The target is a metallophosphoesterase from Paracoccus albus.

Target sequence: MTHWYSADLHFGDDGIRRYFGRPFRNIAEMNNAMIDGMATRLKDGDDLWVLGDVADTSSGGEELARTLIERLPGRKHLIRGNHDDAAITSLPWTSQHDLTEITDGSERFVLCHYPLLSWNGARQGALQLFGHVHDRWPGSDRQVNVGVDLWNFAPASAADIVIRAAGQKPLSIADSIEGVG

Starting minibinder: MLREIPPDPSVDPRVIEEVLEYARRYFPGARNLRVRFYELEGRRVIVAEGELDGQPLPMLVDLDPRR

This is the structural model for those sequences.
């Protein structure tokens, strides 16, 4: 049983596709790539954590979110972003949160749509997972952006995340976060 | 859901400036940087907000990281 992490899917959002230069000719190609990325990885008994900004509901993108939740294997969990309206939050997610902490094997993760400067366990090795900023910041050695723009439009596992964090720049502010205040 | 709250005058101004410096470092070219205060699931947080290429860049700082 594996946990998978993703963010910033923006199903159906043609503006996001063009603005961030997503490598798809049209919305259908983008949506299918993300569904296929999930479908080739998720198995029964797995958990998928979507860290917000799921779909453009003005375009009906919530139907693709429903397909992800209802048709693909595994339990689907939402970490709400600012753009996740009632059409998204009313879907049958296994759980919903604004901020939560989980254990994934030997790893402790703090899940939030936004990048944080402080979180529980930061100095003890807990990694912060986030989205929101798309390709503008990949994170630090203790924070990982799990948005699809940085993960070839597919979800990441804990092993993927740990490797990514190890190659990223140290968070220089983190040593002062717990001492300030 | 983030719920905006009034500024907390007990927050050390150094914390505010460190949050803004983080935002400038990681998002060069961001404009109109400011800090706002929120509550998230019973936690007080501060957020550096600004704009980059017309897009909002809110970031969270958890003032109560040990619950």

All structures and binding effects here are computed rather than measured, and they may be mistaken.

The first mutant puts histidine in place of the binder's Leu40 and glutamine in place of its Asp62; predicted binding drops. Neither the starting design nor this mutant docks convincingly, so no contacts can explain the drop.

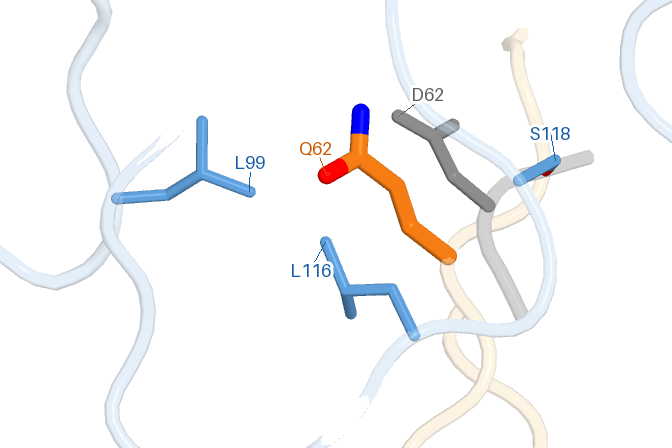
Glutamine in place of Asp62 near target Leu99, Leu116 and Ser118, with the old side chain gray, the new orange and target residues blue. Dashes in these pictures mark polar contacts in a single prediction; the description keeps to bonds found in a majority of the models.

In the model, arginine in place of Leu2 and aspartate in place of Pro65 leave the binder worse at binding. Both add charge to loops, but with the pose still uncertain, the cause is unknown.

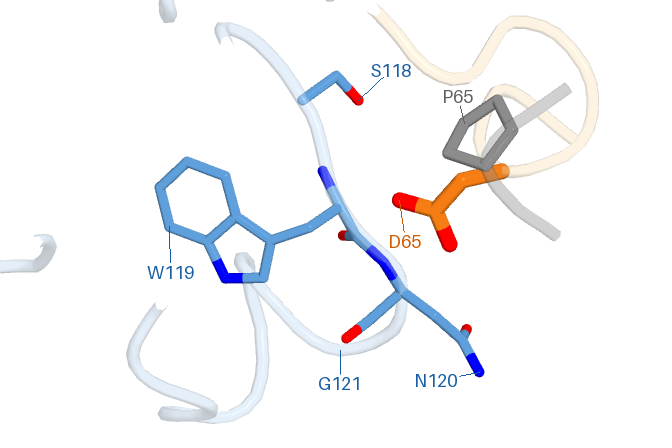
Aspartate in place of Pro65, with target Ser118, Trp119, Asn120 and Gly121.

With glutamate in place of Asp53 and alanine in place of Pro65, the mutant is predicted to far outperform the starting design and becomes the running best. A credible pose appears. Glu53 hydrogen-bonds to and rests against target Tyr19 and forms a salt bridge with target Arg136, while Ala65 lies against target Ser118 and Trp119. Glutamate's longer reach or release from proline's rigid ring may help, but their effects cannot be separated.

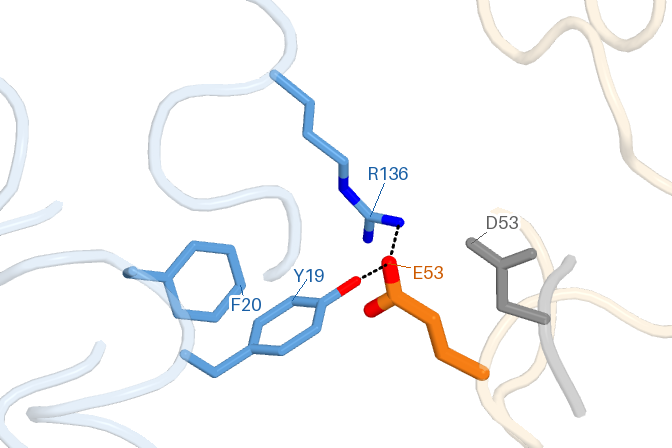
Glutamate in place of Asp53, with target Tyr19, Phe20 and Arg136 and the old binder overlaid on the new pose.

The mutant with serine in place of Glu53 and leucine in place of Arg67 is computed to be a far weaker binder. The pose becomes unreliable again. Serine is too short and lacks the charge to reproduce the bridge to target Arg136, though losing Arg67's contact with target Gly179 could also matter.

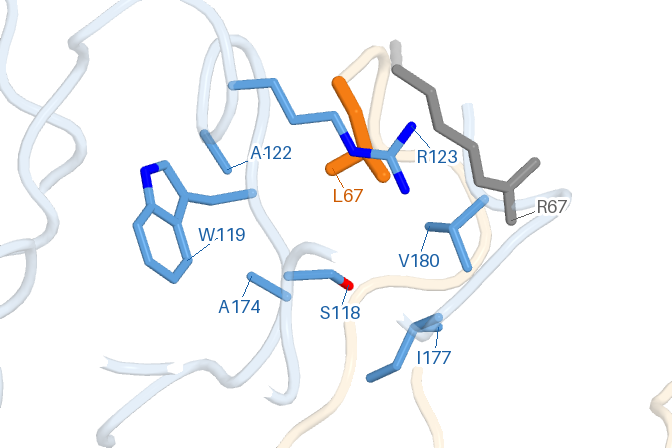
Leucine in place of Arg67, with target residues including Trp119, Arg123 and Val180.

Next come isoleucine in place of Leu40 and histidine in place of Pro58; modelled binding rises sharply, and both are carried forward. Ile40 keeps leucine's contacts with target Asp98 and Leu99. Pro58, in the binder's third strand, only leaned on target His132. Histidine hydrogen-bonds to it through both backbone and side chain, which proline cannot do, and also touches target Tyr114. This is a plausible source of the gain, though it is not isolated and contacts also form elsewhere.

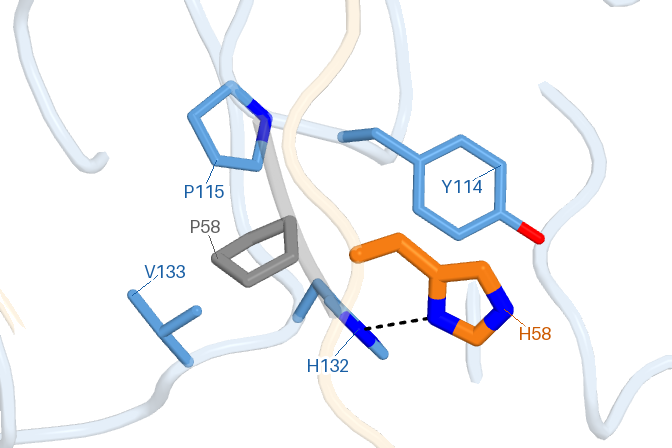
Histidine in place of Pro58, with target Tyr114, Pro115, His132 and Val133.

Tyrosine in place of Arg43 and phenylalanine in place of Leu60 appear, in the model, to leave the binder much worse. No dependable pose remains. Arg43 had hydrogen-bonded to target Asn120. Leu60 had nestled against target Tyr114 and Leu116 while pairing its backbone with target Pro115 and Leu117, an arrangement a bulky ring might disrupt.

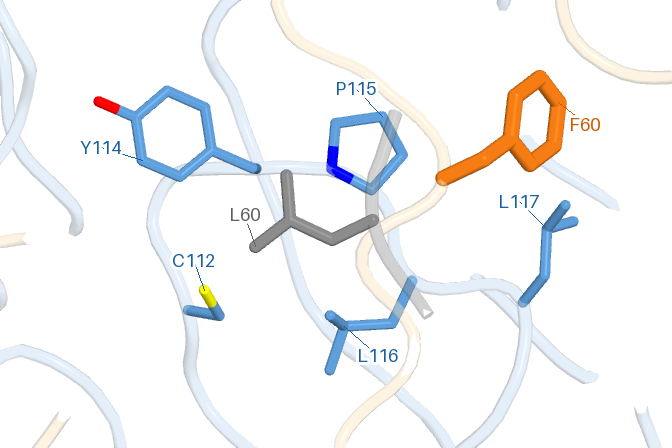
Phenylalanine in place of Leu60, with target Tyr114, Pro115, Leu116 and Leu117 and the mutant overlaid on the earlier pose.

Tyrosine in place of Leu60, with serine in place of Leu63, is predicted to fall far below the running best. Docking is again uncertain. Both aromatic replacements at 60 fare badly, suggesting limited room, but each has a companion mutation. Here, serine removes the hydrophobic side chain that met target Val180.

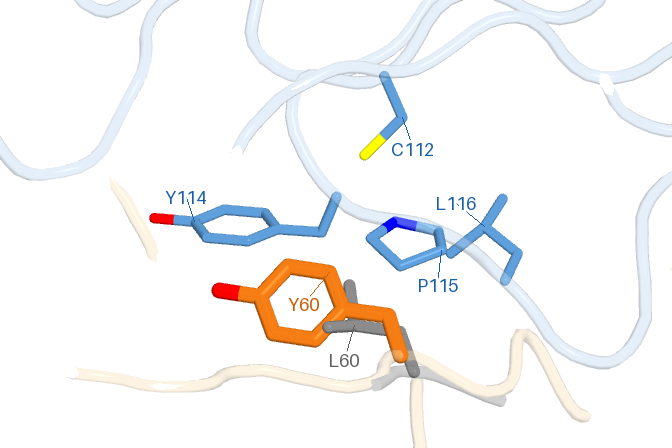
Tyrosine in place of Leu60, with target Cys112, Tyr114, Pro115 and Leu116.

Built from the running best, the mutant with leucine in place of Asp64 and tryptophan in place of Arg67 is expected to bind far more weakly. Leu64 loses aspartate's faint contacts. Arg67 had hydrogen-bonded to the backbone of target Glu178, despite the like charge of nearby target Arg123. Tryptophan instead settles on target Val180, perhaps displacing the binder's Val15 and Leu63, which both lose that contact.

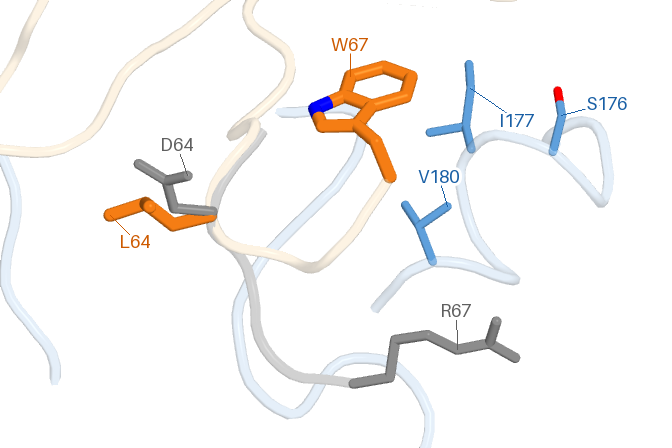
Tryptophan in place of Arg67 and leucine in place of Asp64, with target Ser176, Ile177 and Val180 and the old binder overlaid on the new pose.

With tyrosine in place of the binder's Val19 and aspartate in place of Glu53, predicted binding drops. The new tyrosine adds target Ile177 to valine's contact with target Leu117. Asp53 keeps the hydrogen bonds to target Tyr19 and makes the Arg136 salt bridge, which the running best currently lacks. These local gains do not explain the decline, although the binder's Val15 and Ala65 each lose a contact.

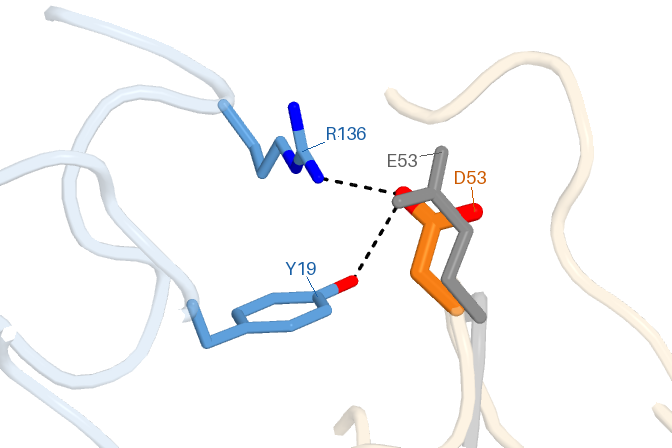
Aspartate in place of Glu53, with target Tyr19 and Arg136.

In the model, lysine in place of Pro56 and leucine in place of Met59 leave binding about the same, and neither is kept. Lys56 turns a glancing contact with target His132 into a backbone hydrogen bond. Leu59 touches target Pro115 as well as methionine's partner Leu117, but the binder's Val19 loses its contact with Leu117.

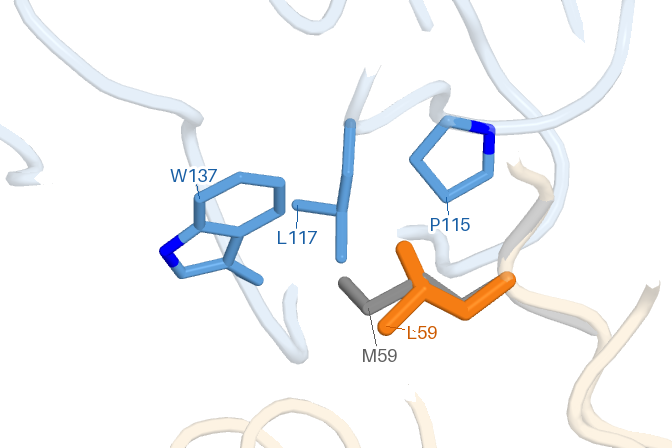
Leucine in place of Met59, with target Pro115, Leu117 and Trp137.

The mutant carrying valine in place of Glu18 and glutamine in place of Met59 is computed to underperform the running best. The shorter Val18, in the binder's helix, keeps target Ile177 but loses Ala174. Gln59 still meets target Leu117, though a polar amide probably suits that greasy neighbor less well.

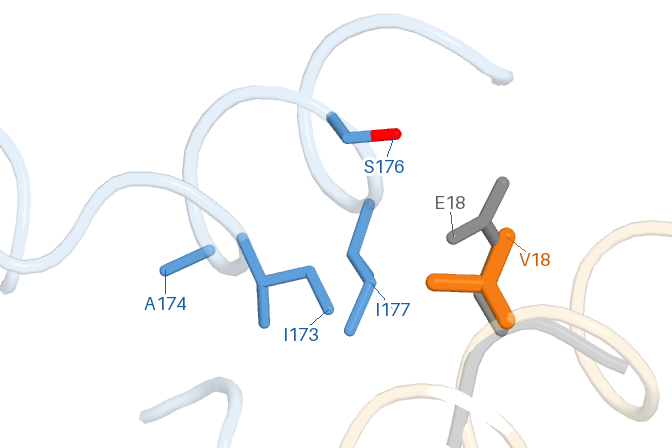
Valine in place of Glu18, with target Ile173, Ala174, Ser176 and Ile177.

Leucine in place of Tyr26 and aspartate in place of Leu63 give a binder predicted to be neither stronger nor weaker, so the running best stands. Leu26 preserves tyrosine's contacts with target Trp137 and Leu171. Asp63 lets go of target Val180 and Gly181, while the binder's Arg66 gains hydrogen bonds to the backbone of target Ser176 and Ile177, possibly compensating.

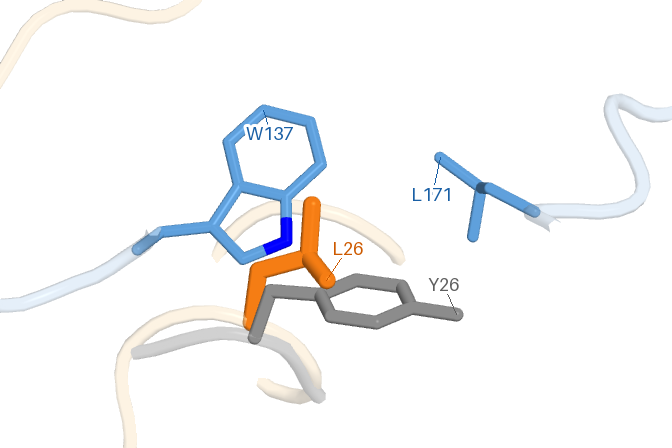
Leucine in place of Tyr26, with target Trp137 and Leu171.

With lysine in place of Leu52 and arginine in place of Leu57, modelled binding falls. Lys52 gives up leucine's packing against target Arg136. Leu57 only grazed target His132 and Val133, whereas Arg57 brings positive charge close to Arg136. The binder's Phe27 also loses hold of target Arg136 and Trp137. Charge repulsion is a reasonable explanation.

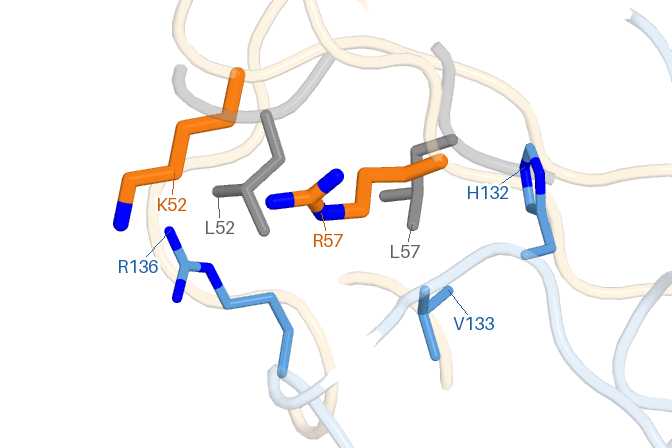
Arginine in place of Leu57 and lysine in place of Leu52, with target His132, Val133 and Arg136.

Leucine in place of Tyr26 and leucine in place of Met59 together appear, in the model, to improve binding, and both are carried forward. As before, Leu26 holds target Trp137 and Leu171, and Leu59 adds target Pro115 to Leu117. Both suit these nonpolar surfaces. Each previously appeared in a neutral pair, so neither can take sole credit.

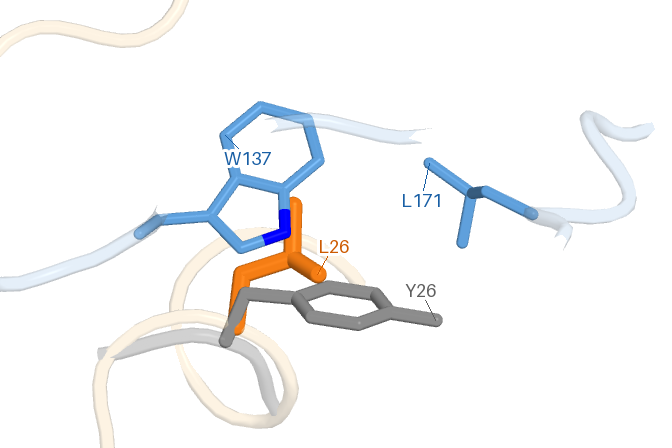
Leucine in place of Tyr26, with target Trp137 and Leu171.

Serine in place of Met1 and valine in place of Leu2 are predicted to roughly match the running best, which stays. Position 1 hydrogen-bonds to target Asp98 through its backbone, so serine can do the same. Val2 exchanges target Tyr114 for Asp98, with little apparent consequence.

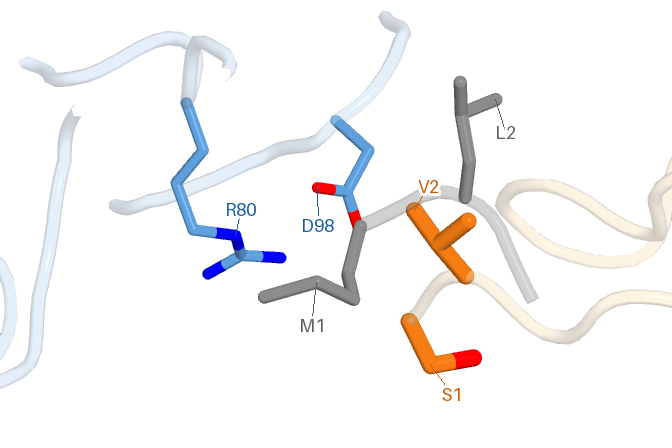
Serine in place of Met1 and valine in place of Leu2, with target Arg80 and Asp98 and the old binder overlaid on the new pose.

The mutant with arginine in place of Leu26 and serine in place of Ile40 is computed to be the weaker binder. Arg26 keeps target Trp137 but loses Leu171. Ser40 gains a hydrogen bond to target Asp98 but loses Leu99. The new bond apparently cannot repay the lost hydrophobic contact.

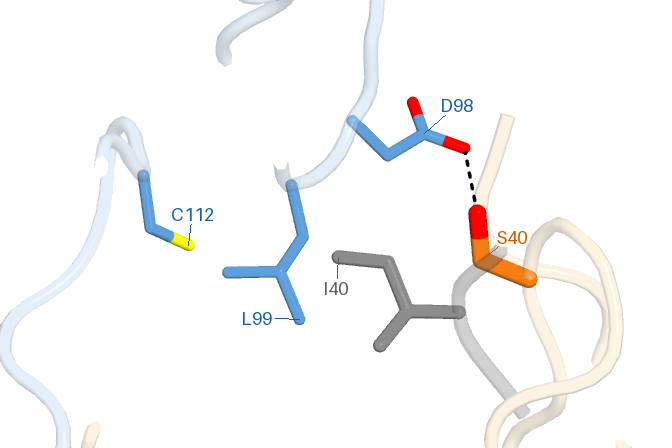
Serine in place of Ile40, with target Asp98, Leu99 and Cys112.

The overall best carries Leu26, Ile40, Glu53, His58, Leu59 and Ala65. It has a well-defined modelled interface and is predicted to bind far better than the starting design.

Final sequence: MLREIPPDPSVDPRVIEEVLEYARRLFPGARNLRVRFYEIEGRRVIVAEGELEGQPLHLLVDLDARR

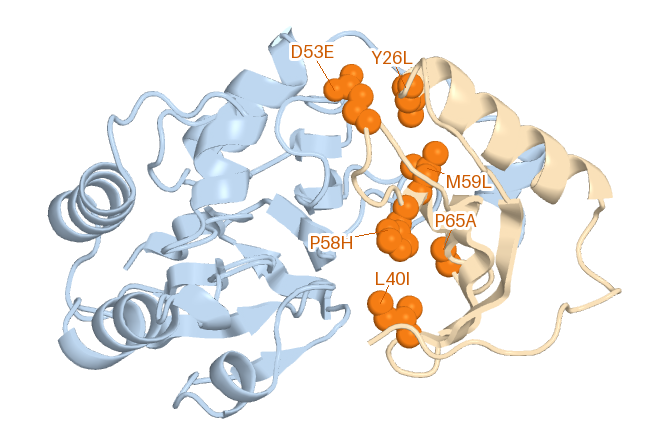
The final complex, with the target pale blue, the binder pale orange and side chains that differ from the start as orange spheres.

The predictions favor a binder whose third strand runs along target residues 114 to 118, with histidine at 58 bonding to target His132 and leucines at 59 and 60 against target Tyr114 through Leu117. They favor hydrophobic side chains at binder positions 26, facing target Trp137 and Leu171, and 40, facing target Leu99. The binder's Tyr22 and Phe27, never mutated, add aromatic packing on target Leu117 and Trp137, respectively. Glutamate at binder position 53 suits target Tyr19 and Arg136.

Since the mutations come in pairs, the cautions are inferences. The predictions argue against aromatic rings at binder position 60, positive charge near target Arg136, polar replacements at 26, 40 and 59, and hydrophobic replacements for the binder's Arg67.